# Designing a minibinder against UreE

The binder covers a surface made mostly of β-strands and their connecting loops, where nonpolar side chains lie among charged ones and exposed backbone. The target is the urease accessory protein UreE from a Gammaproteobacteria bacterium, possibly just one domain of it. All structures and binding effects here come from computation rather than experiment.

Target sequence: MQKDRTAGSDLDETVVLSFQRRQKTRQRVQTQGGQEITINLPRGTLMRGGDSLVSERGGIVHIVAACERVSTVASDDADLLTKAAYHLGNRHVSVQIGLGWLRYLQDHVLDSMLRELGLEPQRHSASFEPESGAYSFHSHSNASV

Starting binder, 80 residues: ELRIILDADPERGYLQASASFPPGENAPEQIEEAARALLEELLAENPRIEVKALTVERFDDEIVVQLAAFDLEGERRIAQ

Co-folded model of the target and the binder:
């Protein structure tokens, strides 16, 4: 429920966005309620599922990470997952890292590579929130991990 | 079959879950059942949530239902 909003703002909307779109700090989007709104955030802001954007007038926009077509590999072998993450990162793949698993956008070539390492990718749909250090396109050629 | 995937970040007060099943003539009933099952999973994880989105995506090989919810006492706010 909305908290501490001013009477001058009735906006309480939700926007469902893919990872690629959550990186766009200026964009026009359609809310779940059918409204078209403009997102305008400081450069370098990454929106995550669970963020709420708050305007000066107290309007709120809840951010939901859309389900996307992904592959997930899971293993009890931490060394194997570390090697997998290294090879995905070396190919500039955005990787979500969980406890005992890695996730990336579906790609037959990447799936085959991970099978050769001894992992079995499971193709499915889920939210995708990769590590921020895997995305460094123009501001820093040696972005921190 | 309904395979439920729960992704939760309790430190941000954000939960979402999704379920998928093959397309077919019973899709409306399956969507309704999936939404109910997803809500039960989210409430079991955090009974204080407020649901903010229900989405249905249709692909050639699957229908994906997602339910996303917030615990507004723990939400993360970003100035716009």
């Amino acid at each position: 429920m909305q908290k501490d909003r001013t009477a001058g703002s009735d906006l309480d909307e939700t926007v469902v966005l893919s990872f690629q779109r959550r990186q766009k700090t200026r964009q026009r989007v359609q809310t779940q309620g059918g409204q078209e709104i403009t997102i305008n955030l400081p450069r370098g802001t990454l929106m995550r599922g669970g963020d709420s954007l708050v305007s000066e007038r107290g309007g709120i926009v809840h951010i939901v990470a859309a389900c996307e077509r992904v592959s997930t590999v899971a293993s009890d072998d931490a060394d194997l997952l570390t090697k997998a993450a290294y090879h995905l990162g070396n190919r500039h793949v955005s990787v979500q890292i969980g406890l005992g698993w890695l996730r990336y956008l579906q790609d037959h070539v990447l799936d085959s590579m991970l099978r050769e390492l001894g992992l079995e990718p499971q193709r499915h749909s889920a939210s995708f929130e990769p590590e921020s250090g895997a995305y460094s396109f123009h501001s820093h050629s040696n972005a921190s991990v | 079959e309904l395979r439920i995937i729960l992704d939760a970040d309790p430190e941000r007060g954000y939960l979402q879950a999704s379920a998928s099943f093959p397309p077919g003539e019973n899709a409306p009933e399956q969507i309704e059942e999936a939404a109910r099952a997803l809500l039960e999973e989210l409430l079991a994880e955090n009974p204080r949530i407020e649901v903010k989105a229900l989405t249905v995506e249709r692909f050639d090989d699957e229908i994906v239902v997602q339910l996303a919810a917030f615990d507004l006492e723990g939400e993360r706010r970003i100035a716009q």

Each candidate mutates the parent, the best binder so far, and is compared with it.

## E57Q/F59Y

Binder E57, in strand 3, has no steady target contact, while loop residue F59 rests against target R69. What happens with an amide and an added hydroxyl?

Prediction: Binding is stronger, and this candidate becomes the parent. Q57 packs against target C67 and hydrogen-bonds to its backbone, while Y59 stays on R69. The new bond may explain the gain, though neither mutation is tested alone.

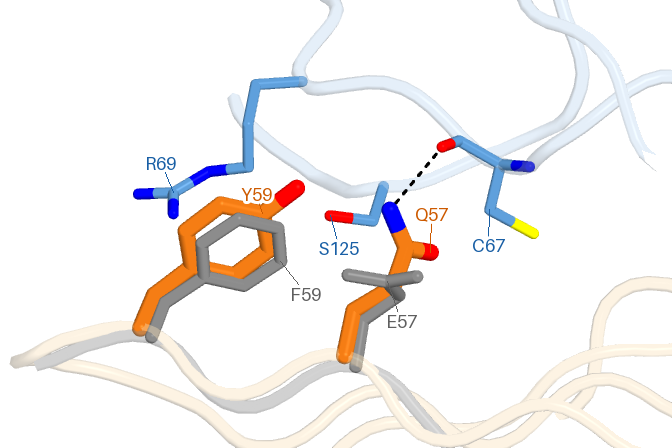
F59Y and E57Q near target C67, R69 and S125, with old side chains gray, new ones orange and target residues blue. These views use one predicted model apiece and draw its polar contacts as dashes; the text counts only contacts that most of the models share.

## E75N/A79R

Loop residue E75 grazes target S52, and A79 in strand 5 has no lasting contact. Do these substitutions matter?

Prediction: Binding is unchanged, so the parent stays. N75 finds no steady partner, and R79 only brushes target V54.

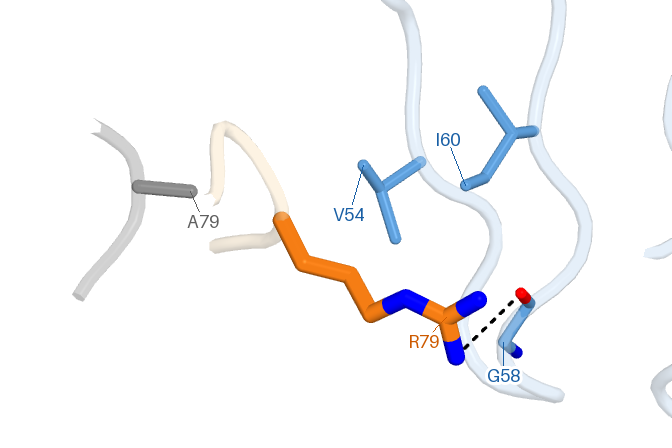
A79R near target V54, G58 and I60, with the old binder overlaid on the new pose.

## D7E/L43R/L67A

D7, in strand 1, hydrogen-bonds to target S127. Neither L43 in the helix nor L67 in strand 4 engages the target. How does this trio fare?

Prediction: The mutations are harmless but are not kept. The longer E7 retains S127 and adds a salt bridge to target R103, perhaps too exposed to water to contribute much. R43 and A67 remain off the interface.

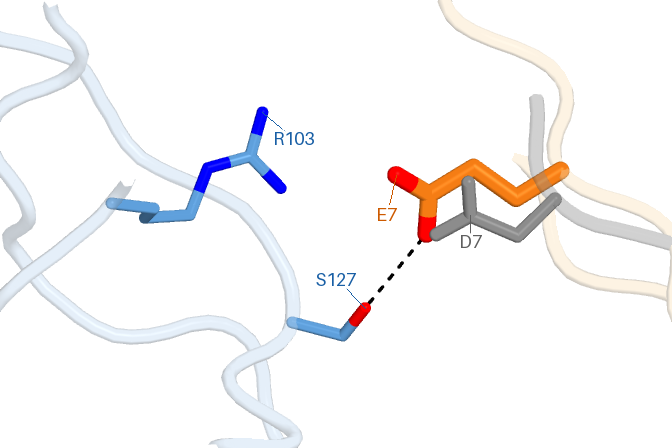
D7E beside target R103 and S127.

## D7E/Q30R

What if D7, the partner of target S127, is lengthened while Q30, a helix residue without target contacts, becomes arginine?

Prediction: Binding is unchanged, and the parent stands. E7 again reaches target R103 and S127, while R30 makes no steady contact. An extra salt bridge need not bring extra affinity.

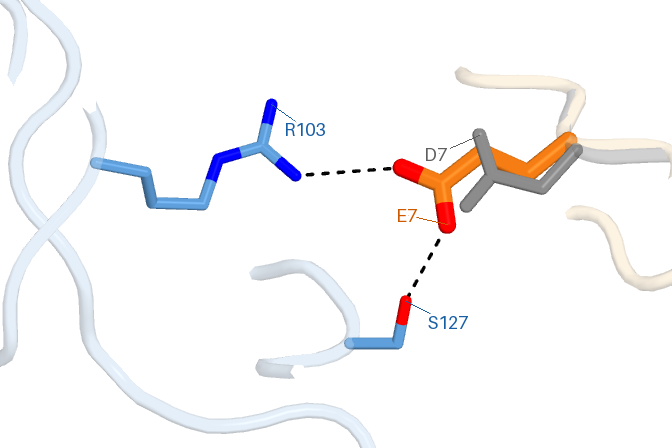
D7E with target R103 and S127.

## R12A/K52E/F70L

Loop residue R12 touches target R48 through D51. K52, in strand 3, pairs with target D12 and lies against T14 and H62. F70, in strand 4, covers target G50, H62 and V64. What follows from changing all three?

Prediction: Binding is much weaker, and the candidate is dropped. A12 keeps only G50, L70 keeps only H62, and E52 loses the salt bridge. Lost packing and an acid placed near target D12 could both contribute.

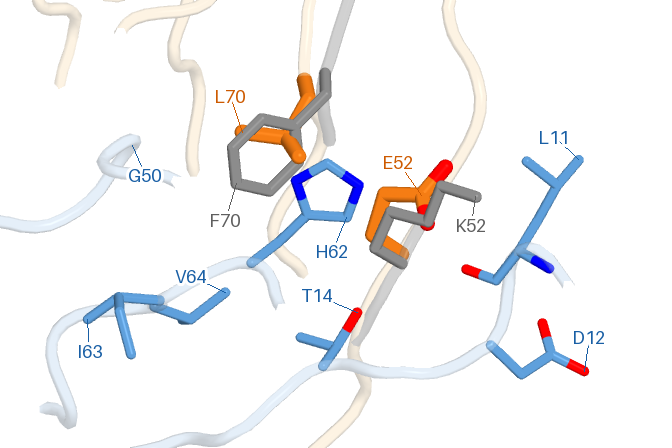
K52E and F70L near target D12, T14, G50, H62 and V64.

## S20A/A79R

Neither S20 in strand 2 nor A79 in strand 5 holds on to the target. Does replacing them change anything?

Prediction: The pair is harmless, and the parent is retained. A20 makes no contact and R79 merely skims target L41 and V54, which probably explains the indifference.

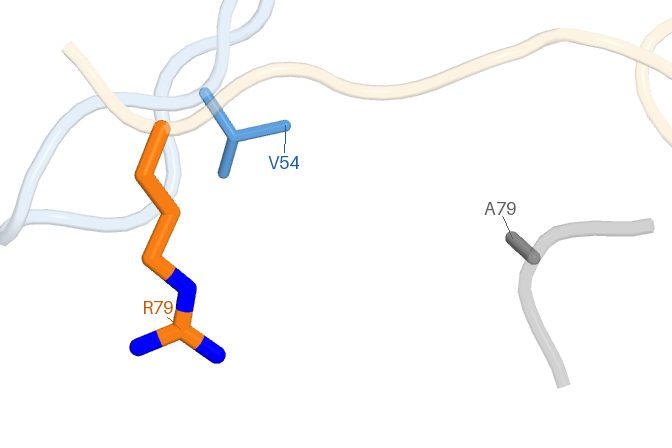
A79R near target V54, with the old binder superimposed on the new pose.

## V64F/F70I

In strand 4, binder V64 sits against target C67 and S125, and F70 against target G50, H62 and V64. Can the aromatic and branched side chains trade places?

Prediction: The exchange is expected to reduce affinity greatly and is discarded. F64 keeps its partners, but I70 loses target V64, and binder K52 loses its salt bridge. Isoleucine may cover this patch less well than a flat ring, although F64 could share the blame.

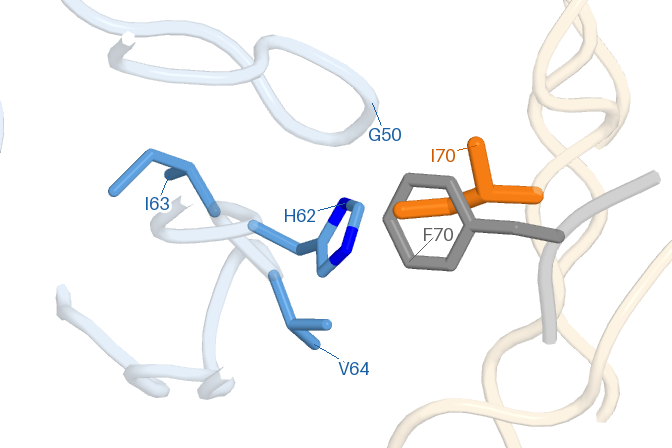
F70I facing target G50, H62, I63 and V64.

## D7E/E75N

D7 bonds to target S127, while E75 barely meets target S52. What comes of lengthening one acid and neutralizing the other?

Prediction: Binding is unchanged, leaving the parent in place. E7 adds its bridge to target R103 and N75 has no steady partner. Binder Q16 loses its bond to S127, possibly offsetting any gain.

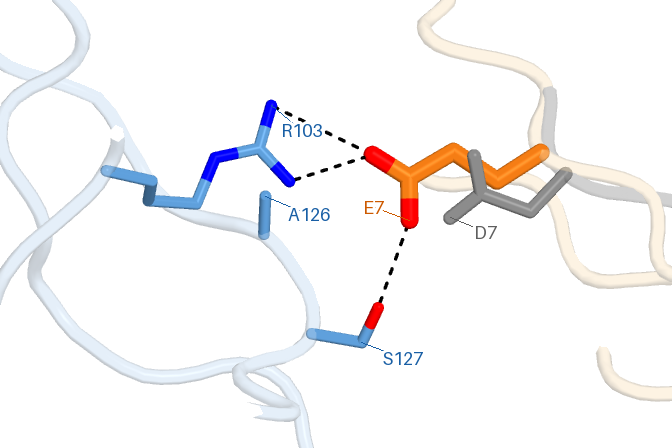
D7E near target R103, A126 and S127.

## K52N/T55N

Along strand 3, K52 engages target D12, T14 and H62, and T55 touches target V16. Can asparagine serve at both positions?

Prediction: The pair is very harmful and is set aside. N55 still meets V16, but N52 only grazes target L11 and T14. Short, neutral asparagine probably cannot replace lysine's charge and long packing surface.

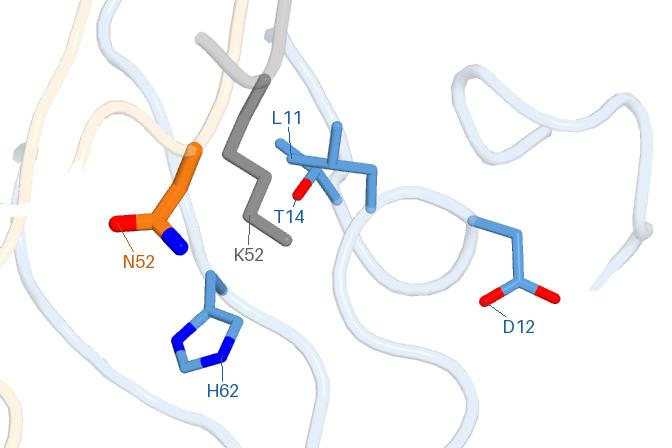
K52N near target L11, D12, T14 and H62.

## I5L/E75N/A79R

I5, in strand 1, leans on target H124. E75 hardly touches target S52, and A79 has no partner. How do these three mutations work together?

Prediction: Binding is improved, and this becomes the new parent. L5 packs against target A126, N75 hydrogen-bonds to target S52 and the G50 backbone, and R79 stays peripheral. Since E75N/A79R alone is neutral, I5L makes the difference in this combination, perhaps by letting the binder settle differently. Binder L72 also gains target H62, and R12 trades target D51 for E129.

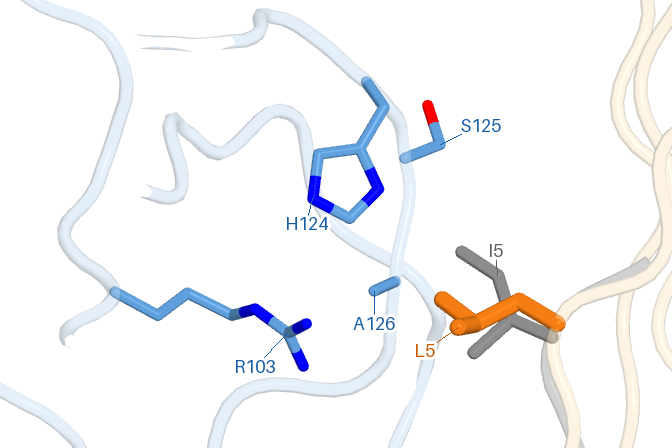
I5L near target R103, H124, S125 and A126.

## Q16H/S18G/A68F

In strand 2, Q16 hydrogen-bonds to target S127 and S18 brushes target C67 and S125. A68, in strand 4, touches target V64. What is the effect of two rings and a glycine?

Prediction: Binding is sharply reduced, so the parent stays. H16 loses the bond and G18 touches nothing. F68 meets target V64 while binder F70 loses it, suggesting crowding. Glycine may also loosen the strand.

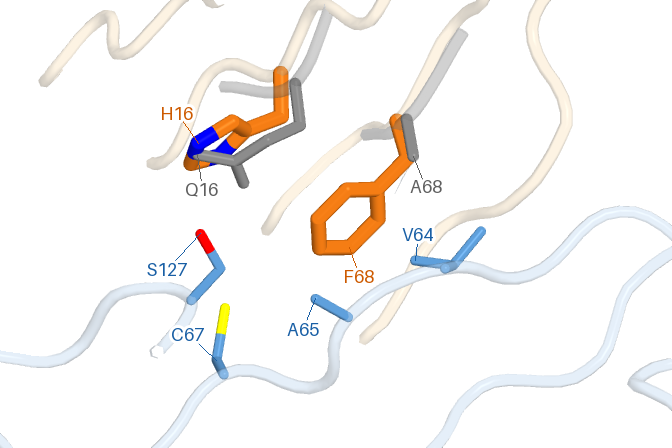
A68F and Q16H near target V64, A65, C67 and S127.

## D61W/E62S/R79D

Loop residues D61 and E62 both form salt bridges with target R69, and E62 also bonds to target S125. R79 skims target V54, E56 and their neighbors. What if these charges change?

Prediction: Binding is weaker, and the mutations are not kept. W61 lies against R69, S62 loses contact, and D79 remains marginal. Tryptophan packing apparently does not make up for two salt bridges.

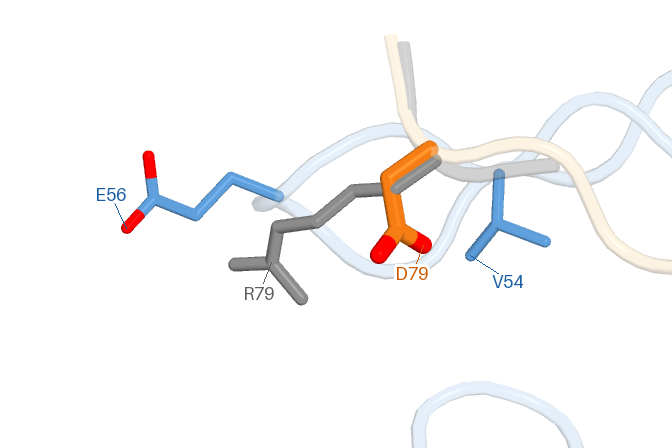
R79D near target V54 and E56.

## L5A/E62I/Q80H

L5 touches target A126, and E62 binds target R69 and S125. Terminal Q80 packs against target L41 and L53 and bonds to the backbones of N40 and V54. How are these replacements received?

Prediction: They are expected to reduce affinity severely and are rejected. A5 and H80 have no steady contacts, and I62 only grazes R69. Three sites weaken at once, so the cost cannot be assigned to one.

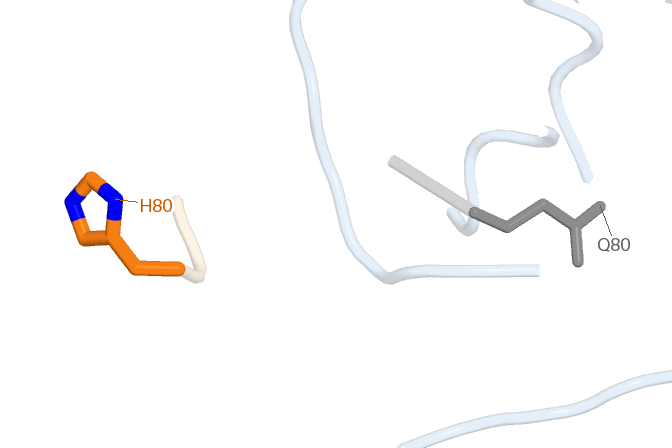
Q80H with the old binder overlaid on the new pose and no target residue near enough to draw.

## A53Y/T55S

In strand 3, A53 lightly touches target T14, V16, Q32 and V64, while T55 rests on target V16. What happens when one grows and the other shrinks?

Prediction: Binding is far weaker, and the parent stands. Y53 packs against target V16, Q32 and V64, but S55 loses contact and binder K52 loses its backbone bond to T14. The ring may push the strand out of position.

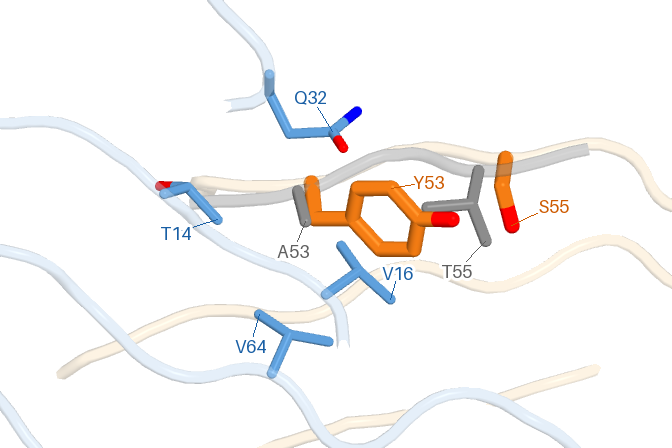
A53Y and T55S among target T14, V16, Q32 and V64.

## Q57F/F70T/Q80D

Q57 bonds to the backbone of target C67, F70 covers the patch around target H62, and Q80 holds target N40, L41, L53 and V54. What does this combination do?

Prediction: It is strongly harmful and goes no further. The binder shifts, and T70 and D80 lose contact. F57 packs against target A66 and C67 but has no side-chain hydrogen-bonding group. Losing two separate footholds probably drives the shift.

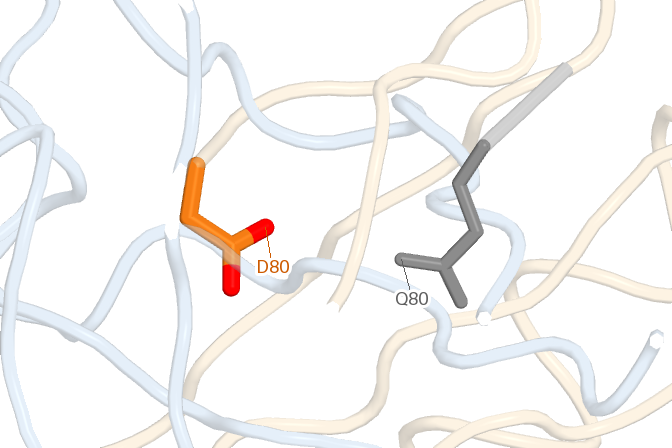
Q80D, with the old binder superimposed on the new pose and no target residue within drawing range.

## A53F/Y59F/Q80R

A53 sits lightly near target T14, Y59 lies on target R69, and Q80 fastens the binder's end near target L41. How do two phenylalanines and an arginine fare?

Prediction: Binding is greatly reduced, so the parent remains. The binder moves, F59 keeps R69, and R80 has no steady contact. F53 packs against target T14, H62 and V64 while binder K52 loses T14, again suggesting that bulk at 53 displaces its neighbor.

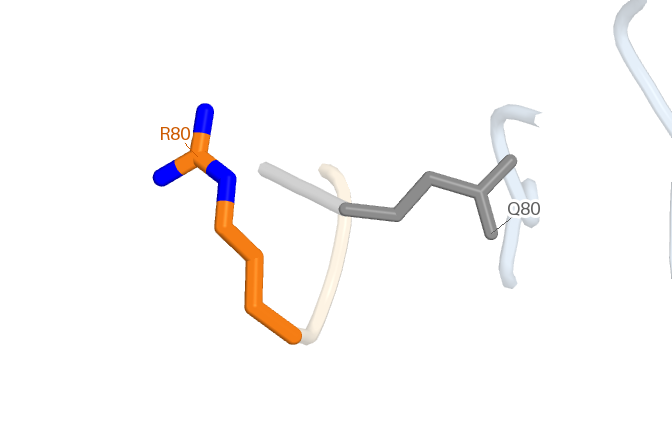
Q80R, with the old binder overlaid on the new pose and no target residue close enough to show.

## E62Q/Q66R/L72V

E62 binds target R69 and S125. Q66, in strand 4, touches target C67 and bonds to the A65 backbone, and loop residue L72 meets target H62. What results from altering these three?

Prediction: Binding is much weaker, and the candidate is discarded. R66 preserves both contacts, but Q62 and V72 lose theirs. The missing charge and shorter nonpolar reach are plausible causes.

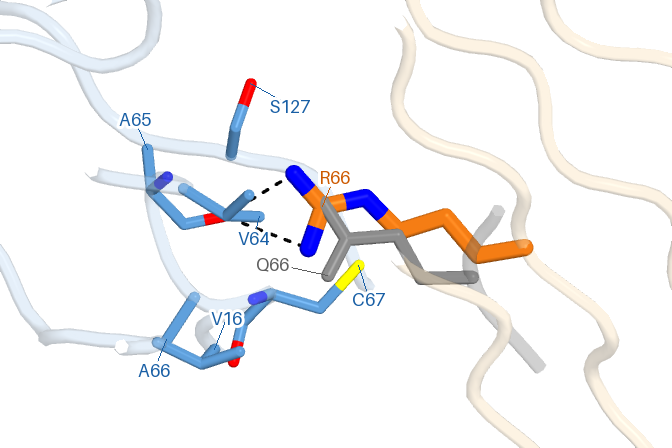
Q66R near target V64, A65, A66 and C67.

## Y14H/T55A/F70H

Y14, in strand 2, packs against target G49 and G50 and bonds to the A65 backbone. T55 touches target V16, and F70 covers target G50, H62 and V64. Can histidines and an alanine fill these roles?

Prediction: The set is expected to reduce affinity substantially and is not adopted. The binder shifts. A55 still meets V16, but H14 keeps only G50 and H70 barely reaches H62. Smaller, more polar rings seem to cover this surface poorly.

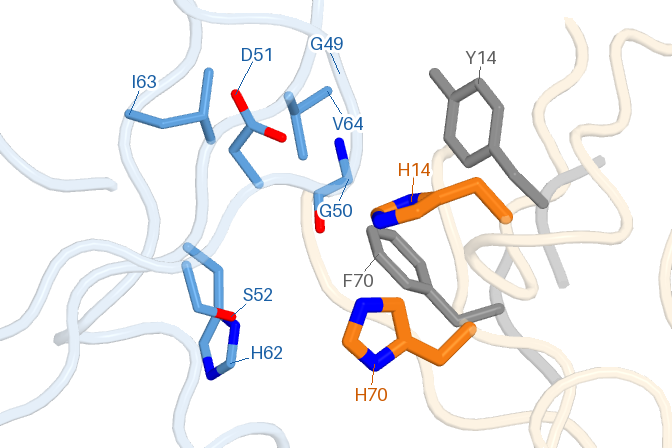
Y14H and F70H near target G49, G50, H62 and V64.

## The resulting design

The best design carries I5L/E57Q/F59Y/E75N/A79R. Its predicted binding is stronger than the starting binder's, and its interface is modelled with confidence.

Final sequence: ELRILLDADPERGYLQASASFPPGENAPEQIEEAARALLEELLAENPRIEVKALTVQRYDDEIVVQLAAFDLEGNRRIRQ

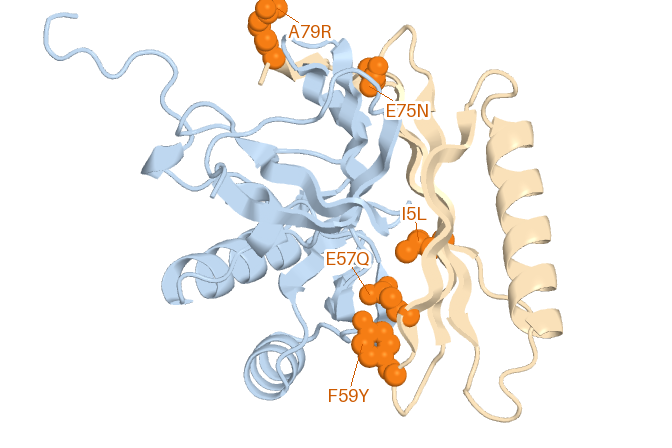
The final complex, with the target pale blue, the binder pale orange and side chains that differ from the start as orange spheres.

## What this target wants

The predictions favor large aromatics, binder Y14 and F70, over the target patch formed by G49, G50, H62 and V64, with L72 alongside. They favor lysine at binder position 52, lying along target T14 and H62, and acids at 61 and 62 facing target R69. Binder Q57 and Q80 suit the exposed target backbone at C67 and N40, while strand 5 pairs with target S52 and V54. Leucine at 5 is favored together with N75 and R79.

The predictions argue against bulky rings at binder positions 53 and 68, smaller residues at 70, and replacing K52, E62 or Q80. Because these mutations come in groups, their individual costs remain inferences. Changes away from the interface, or an extra salt bridge from position 7, bring no predicted gain.